A protein surface that mixes hydrocarbon with charge poses an awkward problem for a binder. Nonpolar side chains gain from being covered, while charged ones resist losing their water unless a polar partner replaces it. The site considered here, on a bacterial transferase, has both kinds: isoleucines on strands, and lysines and acidic residues on the neighbouring loops.

The target sequence is: MIKKIIGYIGLRMCNILPTNGSMINLGQQRIRAFFGKLFLSECGKYVNIQKNTSFSHTCKLGDYSGIGAGSNLFGTVIIGKYVMMGRNCTIHTQNHEFSRTDIPMCQQGPRPAKPVIIKDDVWIGDNVTILPGVTIGNGTILGASAVVAKDVPDFAIVGGNPAKILKYRNEKN

The starting binder is a 115-residue nanobody: QLQLVESGGGLVQAGGSMRLSCAASRNIRNYLIGWHRQAPGKQRELVAKIYEDYISYADSVKGRFTISRDNTKNTVYLQMNSLKVEDTAVYYCAAYSETSLEDYWGQGTQVTVSS

Modelled complex:
């Protein structure tokens, strides 16, 4: 409990430092990784936790993976190894209940949480949205600004809103 | 290193039931476990997945198939009810963890649904 609080505060304080990879290098990537390891339930080696990111302590972040600047991960998001995440991504794990039409939706409460799982070697473009319960397969590419509402098979390249499979990386010409 | 062994497949009449088992060589509580199937000439598809308490099904099997886990036996089950000829496929159990190098797959078990 105490180390998670220290990690949270440390990550919040690191938001005054430059982005990782900036021309001004104050060691901010290593500092953010240090506090990320205190905060997260599991955090791998050589992670790239960027400036102005928000995520739950229940998230897991594998080796050589990152969370792009300005991104918000709501609830439990499991991130594998070698994941490149672009800027300003949003990941949801919970919807509002809406099945009753006799009371306002804001009074129906949340539906049960559905974790998002991002497997290994995934490239997520800028401004991608991932919806609750989605699993992103190994070796996939999520095109910039895609809204991913369904599971993505291994090696698929998806784009659009809603995201659709455009092709597979392991497909021959 | 994780090993998965599927069992329980076979021949069944349409409308019947069958239970598949996926026995793991070690604790699989923190793994994403999925049942996949591949019919002849078709791509492999995920039909059910379980991660901790979260369970999800493909639309084609929702209401008919039930995935469950027995952590004391390190086994994941797929209960298949109201089987259709279209359910005929090789069924594979797969496991993924963010700490593993790759997905672990079983060898598959054949399910044949006759009319």
């Amino acid at each position: 409990m105490i180390k998670k609080i220290i990690g949270y505060i440390g990550l919040r304080m690191c938001n005054i430092l430059p982005t990782n990879g900036s021309m001004i290098n104050l060691g901010q990537q290593r500092i953010r990784a240090f506090f990320g390891k205190l905060f997260l339930s599991e955090c791998g080696k050589y992670v790239n936790i960027q400036k102005n990111t928000s995520f739950s302590h229940t998230c897991k972040l594998g080796d050589y993976s990152g969370i792009g600047a300005g991104s918000n991960l709501f609830g439990t998001v499991i991130i594998g190894k070698y994941v490149m995440m672009g800027r300003n991504c949003t990941i949801h794990t919970q919807n509002h209940e809406f099945s009753r039409t006799d009371i306002p939706m804001c009074q129906q409460g949340p539906r049960p949480a559905k974790p998002v799982i991002i497997k290994d070697d995934v490239w997520i473009g800028d401004n991608v949205t991932i919806l609750p319960g989605v699993t992103i397969g190994n070796g996939t590419i999520l095109g910039a600004s895609a809204v991913v509402a369904k599971d993505v098979p291994d090696f698929a390249i998806v784009g659009g809103n809603p995201a659709k499979i455009l092709k597979y990386r392991n497909e021959k010409n | 290193q994780l090993q998965l062994v599927e069992s329980g497949g076979g021949l069944v009449q349409a409308g019947g039931s069958m239970r598949l088992s996926c026995a793991a060589s070690r604790n699989i509580r923190n793994y994403l476990i999925g049942w996949h199937r591949q019919a002849p000439g078709k791509q492999r598809e995920l039909v059910a997945k379980i991660y901790e308490d979260y369970i999800s099904y493909a639309d084609s099997v929702k209401g008919r198939f039930t995935i469950s886990r027995d952590n004391t036996k390190n086994t994941v089950y797929l209960q298949m009810n109201s089987l259709k000829v279209e359910d005929t496929a090789v069924y594979y159990c797969a496991a993924y963890s963010e700490t593993s190098l790759e997905d672990y797959w079983g060898q598959g078990t054949q399910v044949t649904v006759s009319s």

All structures and binding outcomes here are predictions, untested by experiment. Residues are numbered sequentially along each chain, without an antibody numbering scheme.

The first candidate carries Y96F, and predicted binding drops sharply from that of the starting design. Tyr96, in the binder's CDR3 loop, lies against target Ile117, Lys119 and Asp120 and hydrogen bonds to the aspartate. Phenylalanine keeps the ring but lacks the hydroxyl, and contact with Asp120 disappears. That suggests the polar link matters alongside the ring.

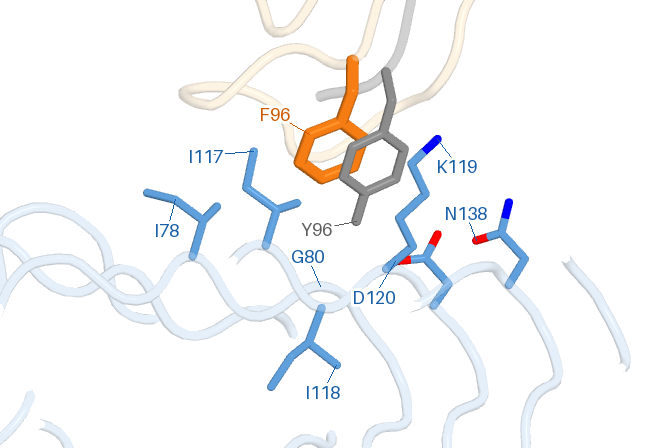
Y96F near target Ile117, Lys119 and Asp120, with the old side chain in gray, the new one in orange and target residues in blue. Throughout, dashed lines are the polar contacts of just the one model drawn; some don't hold up in repeat predictions, and the text doesn't count them.

On this prediction, Y96H would make binding much weaker. Histidine can form hydrogen bonds, but its smaller ring meets only target Lys119, leaving Ile117 and Asp120. New contacts farther along CDR3 apparently cannot compensate for the lost reach.

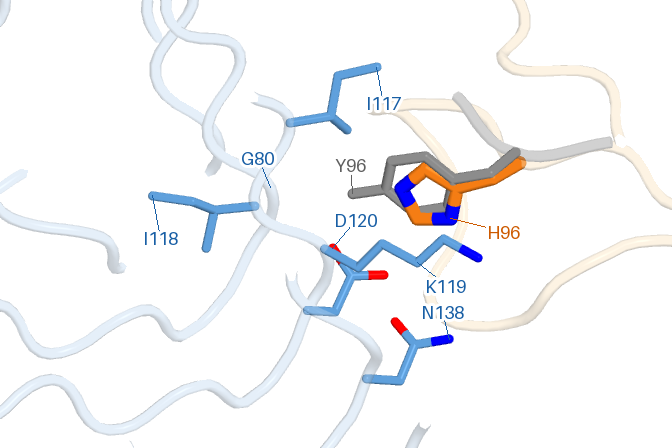
Y96H with target Ile117, Lys119 and Asp120.

Compared with the running best, still the starting design, the binder carrying Y96W shows a gain in predicted affinity. Tryptophan keeps tyrosine's contacts, including the hydrogen bond to target Asp120, and spreads onto Ile78 and Gly80. A broader ring with its own hydrogen bond donor seems to serve both the nonpolar and the acidic parts of this patch. Y96W is carried forward.

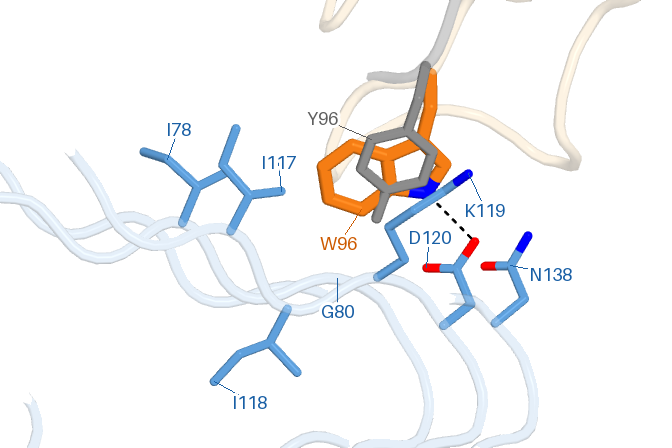
Y96W among target Ile78, Gly80, Ile117, Lys119 and Asp120.

With L32A/W96Y, modelled affinity falls steeply. In CDR1, Leu32 rests on target Ile117, which alanine hardly reaches. The restored tyrosine gives up target Ile78 and Gly80, and in this model misses Asp120 too. Both changes reduce coverage of the target's isoleucines, so the loss cannot be assigned to either alone.

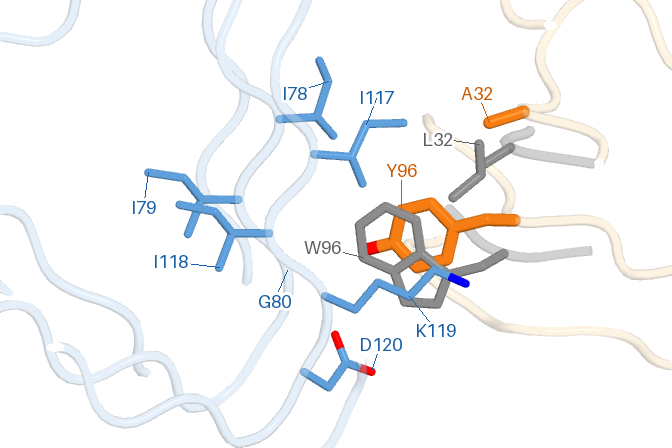
L32A/W96Y with target Ile78, Gly80, Ile117 and Asp120.

For K49Y, the direction of predicted binding is strongly downward. Lys49, in CDR2, forms a salt bridge with target Asp151 and hydrogen bonds to Thr135 and the backbone of Gly133. Tyrosine makes none of these links, and the binder adopts another pose in which the ring meets target Met84. The lysine's charged tip probably helps fix the binder's orientation.

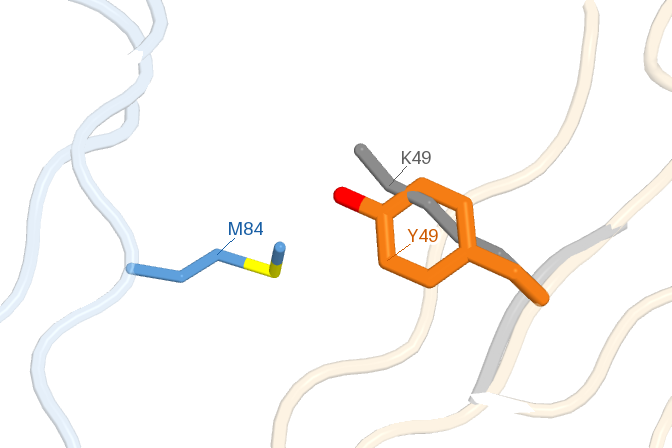
K49Y beside target Met84, with the old binder laid onto the new pose.

S100Y is expected to make binding weaker. Ser100 in CDR3 bonds to target Lys81 through its backbone, and tyrosine does the same without finding a partner for its ring. Contacts appear elsewhere, including a salt bridge from binder Asp59 to target Lys150, so the contacts do not explain the decline.

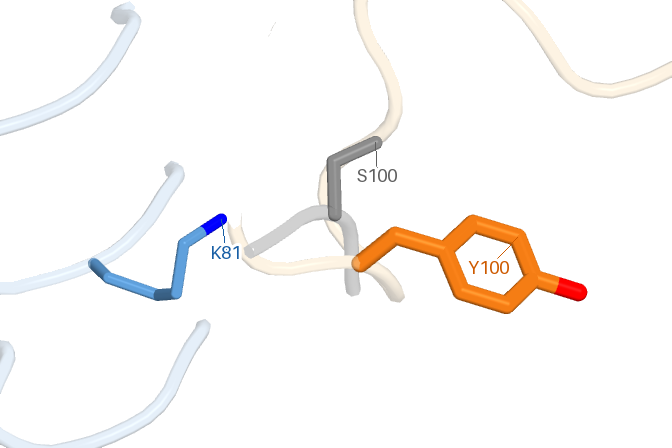
S100Y next to target Lys81.

Against the running best, the candidate with L32V/W96Q shows a large loss of computed affinity. It cannot be placed reliably on the target, so its contacts are unknown. Both changes shrink side chains that covered target Ile117, which is a plausible cause, though their separate effects cannot be read here.

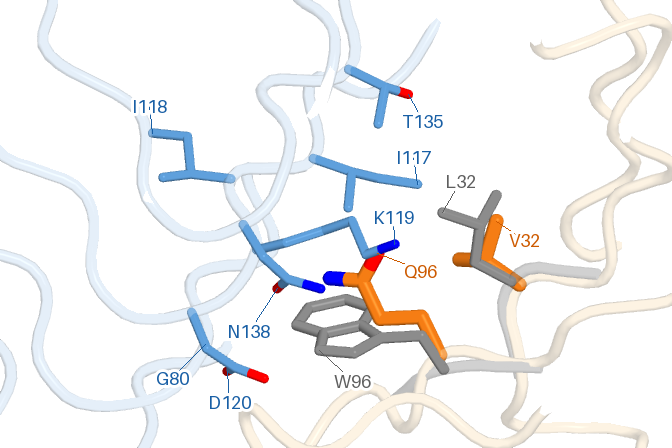
L32V/W96Q laid onto the earlier design's pose, near target Ile117, Lys119 and Asp120.

L101R modifies CDR3, and predicted affinity falls. Leucine only grazes target Lys81, whereas arginine lies along Gly80 and Lys81, pairs with Glu42 and hydrogen bonds to the Ile79 backbone. Meanwhile, binder Trp96 loses its hold on target Asp120, and binder Tyr54 leaves target Pro115. The new interactions may come at the price of more valuable ones.

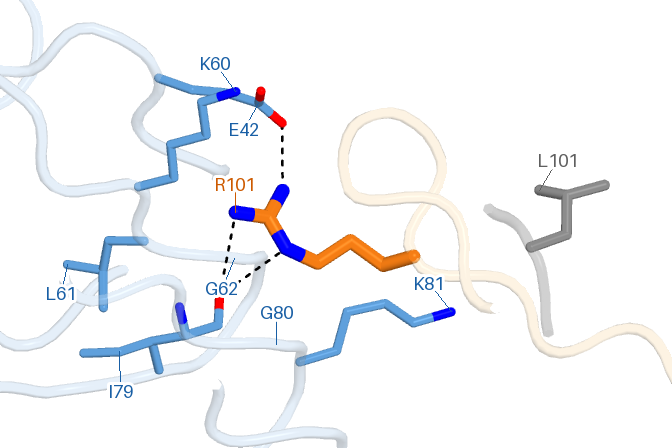
L101R with target Glu42, Ile79, Gly80 and Lys81, the old binder laid onto the new pose.

K49N sends predicted binding far downward. Asparagine is polar, but it is shorter than lysine and uncharged. It scarcely reaches target Thr135 and loses the links to Gly133 and Asp151, while binder Tyr54 no longer rests against that glycine. Together with K49Y, this suggests that the position needs both length and positive charge.

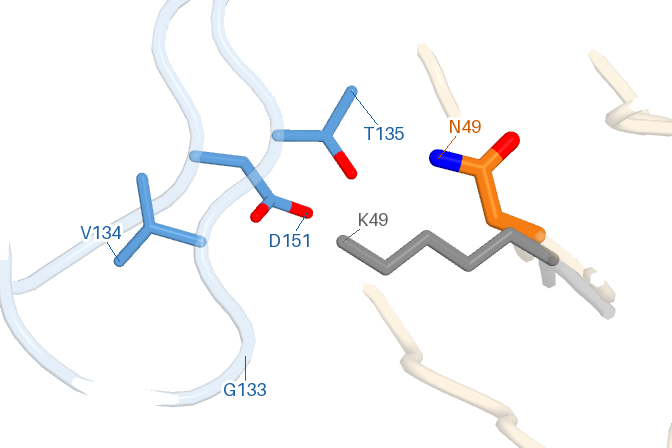
K49N with target Gly133, Val134, Thr135 and Asp151.

According to the model, W96R would weaken binding greatly. Arginine forms a salt bridge with target Asp120 and stays against Lys119, but abandons Ile78, Gly80 and Ile117. Binder Tyr51 also parts from target Ile78. Satisfying the aspartate appears insufficient without a broad ring over the nonpolar surface beside it.

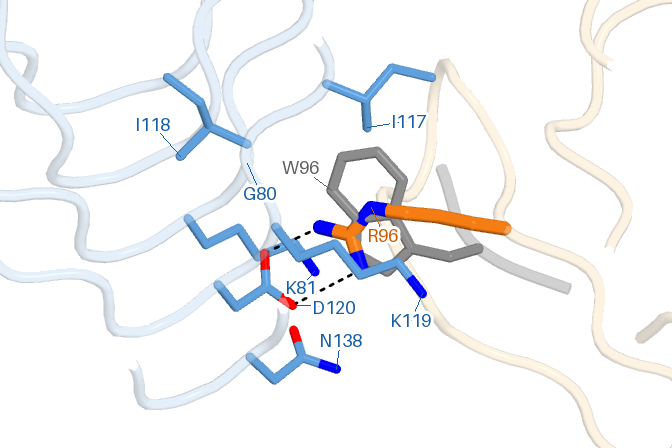
W96R near target Gly80, Ile117, Lys119 and Asp120.

Relative to the running best, the binder with Y51I suffers a large loss of predicted affinity. Tyr51 in CDR2 spans target Ile78 and Ile117, while isoleucine touches Pro115 and Ile117 instead. Binder Trp96 also loses its hydrogen bond to target Asp120. Being hydrophobic seems not to be enough here, and the ring's shape may help seat the rest of the interface.

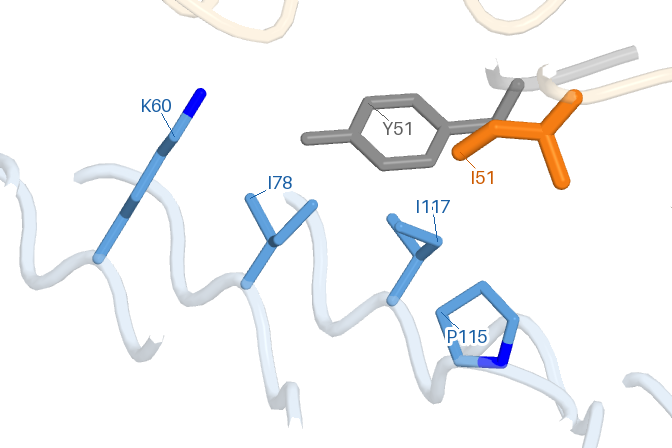
Y51I with target Ile78, Pro115 and Ile117.

When Y51F/Y54R alters CDR2, computed affinity falls a long way. The pair removes the hydroxyl of Tyr51 and replaces Tyr54, which lies against target Lys114, Pro115 and Gly133 and hydrogen bonds to the glycine's backbone. No dependable arrangement of the complex emerges. An arginine near target Lys114 could be repelled, but neither change is tested alone.

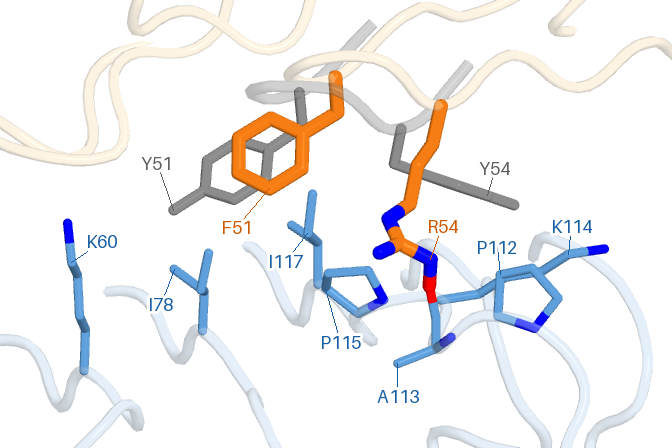
Y51F/Y54R with target Ile78, Lys114, Pro115 and Ile117.

For E98D, predicted binding moves downward. Glu98 in CDR3 leans on target Lys60 while sitting near the like-charged Glu42. The shorter aspartate makes a salt bridge and a backbone hydrogen bond with Lys60, but binder Tyr51, Tyr54 and Trp96 lose touch with target Ile78, Pro115 and Gly80, respectively. Poorer seating of those rings may outweigh the local gain.

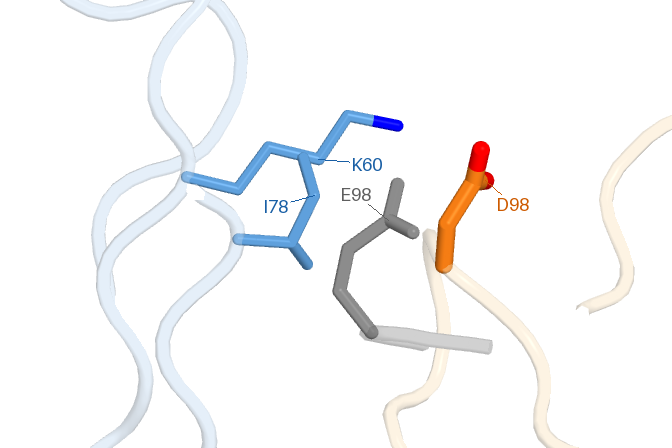
E98D near target Lys60 and Ile78, with the old binder laid onto the new pose.

On this prediction, L32V by itself would make binding much weaker. Valine still touches target Ile117, and binder Tyr54 shifts its packing from target Gly133 to Ala113. Such modest differences do not readily explain so large an effect, though leucine's extra reach may give a closer fit.

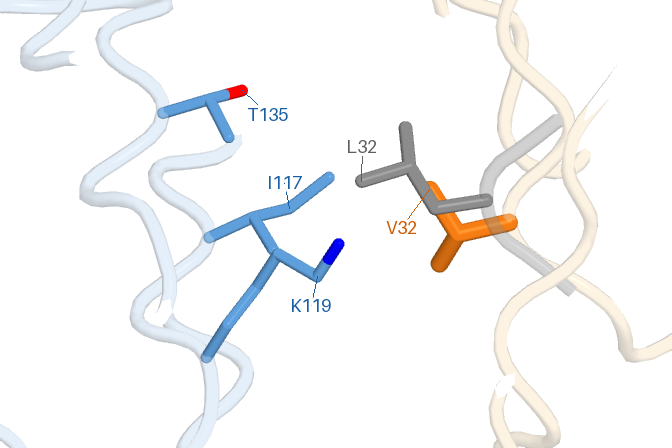
L32V with target Ile117, Lys119 and Thr135.

In comparison to the running best, the binder carrying L101T gains predicted affinity. Threonine, like leucine, only brushes target Lys81, so the contacts offer no explanation. One possibility is that a small polar side chain is more comfortable than a greasy one beside this charged loop. L101T joins Y96W in the running best.

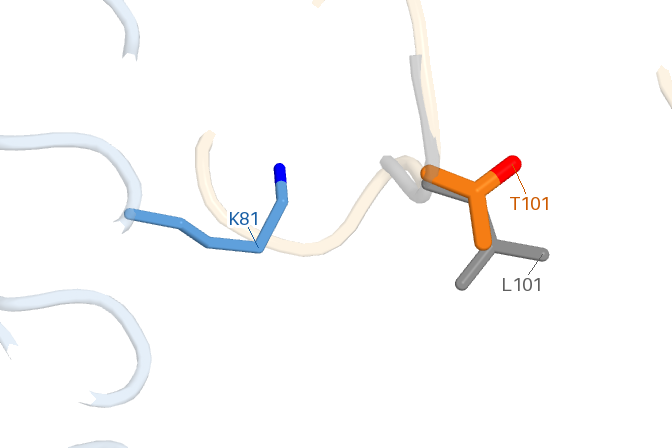
L101T beside target Lys81.

With S100N, modelled affinity holds about steady. Asparagine keeps the backbone hydrogen bond to target Lys81, as might be expected of an interaction that does not use the side chain. The position seems to accept a small polar replacement more readily than bulky tyrosine. The running best retains Ser100.

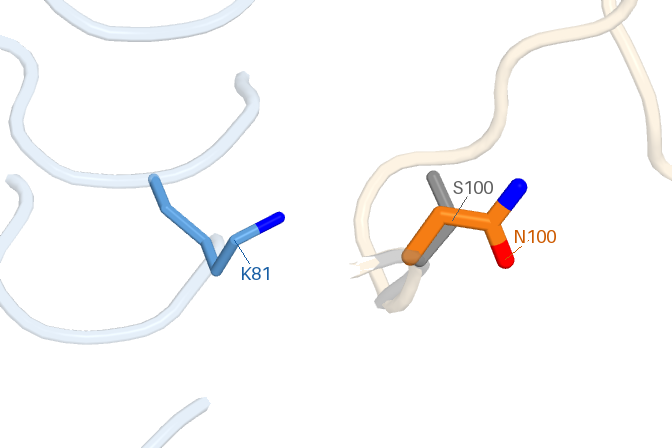
S100N next to target Lys81.

For E98V/E102Y, the direction of predicted binding is upward. Val98 rests against target Glu42 and Lys60, removing a negative charge from beside the glutamate. Binder Glu102 had no consistent partner, whereas Tyr102 lies against target Asp120, Asp121 and Asn138, hydrogen bonding to Asp121 and, through the backbone, to Asp120. Binder Trp96 now reaches target Ile118, and binder Thr99 and Thr101 take over from Ser100 in bonding to target Lys81. Reduced repulsion and added contact could both contribute, and the two changes are carried forward together.

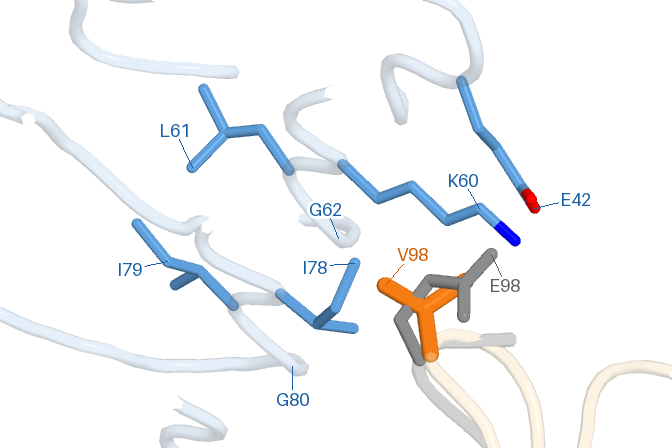
The E98V change of E98V/E102Y, with target Glu42, Lys60 and Ile78.

D103Y is predicted to make binding weaker. Asp103 in CDR3 forms a salt bridge with target Lys119 and a hydrogen bond with Asn138. Tyrosine offers a hydrogen bond to the lysine, but loses the charge pairing and the link to Asn138. Other CDR3 contacts rearrange, with binder Trp96 leaving target Ile118. A compact acid probably suits this spot better, and Asp103 stays.

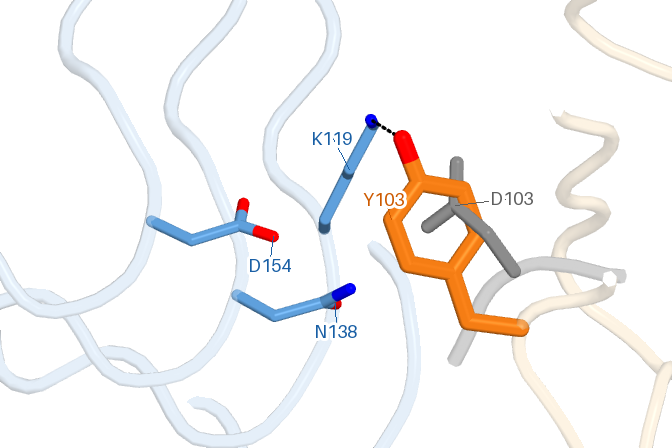
D103Y with target Lys119, Asn138 and Asp154.

The best design of the series carries Y96W/E98V/L101T/E102Y. Its interface is modelled with confidence, and its predicted binding ranks far above that of the starting design.

Its sequence is: QLQLVESGGGLVQAGGSMRLSCAASRNIRNYLIGWHRQAPGKQRELVAKIYEDYISYADSVKGRFTISRDNTKNTVYLQMNSLKVEDTAVYYCAAWSVTSTYDYWGQGTQVTVSS

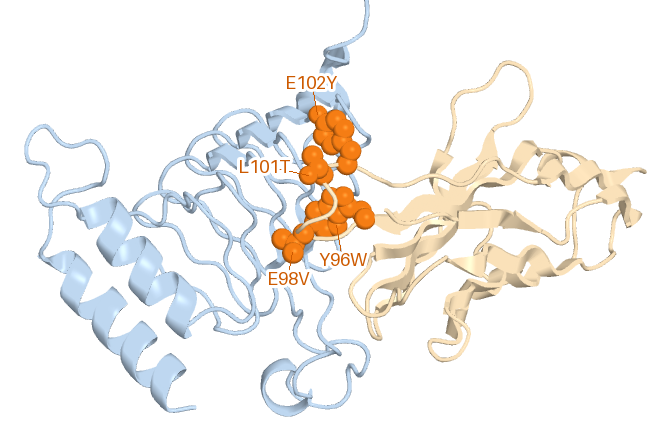
The whole final complex, with the target in pale blue, the binder in pale orange and side chains that differ from the start as orange spheres.

Against this target, the predictions favor a binder that covers the strand isoleucines while supplying partners for the surrounding charges. Binder position 96 does best with tryptophan, which combines a broad ring over target Ile78 and Ile117 with a hydrogen bond to Asp120. Leucine at binder position 32 and tyrosine at 51 complete that cover. Binder Tyr54 extends it onto nearby loops, although its individual importance is untested.

Around this centre, the models favor binder Lys49 facing target Asp151 and binder Asp103 facing target Lys119. They prefer small polar side chains at binder positions 100 and 101 and, as a pair, valine at 98 and tyrosine at 102 in place of glutamates near the target's acids. They argue against shrinking the central side chains, removing either of those salt bridges, or adding a charge pair at the edge that unseats the aromatic residues.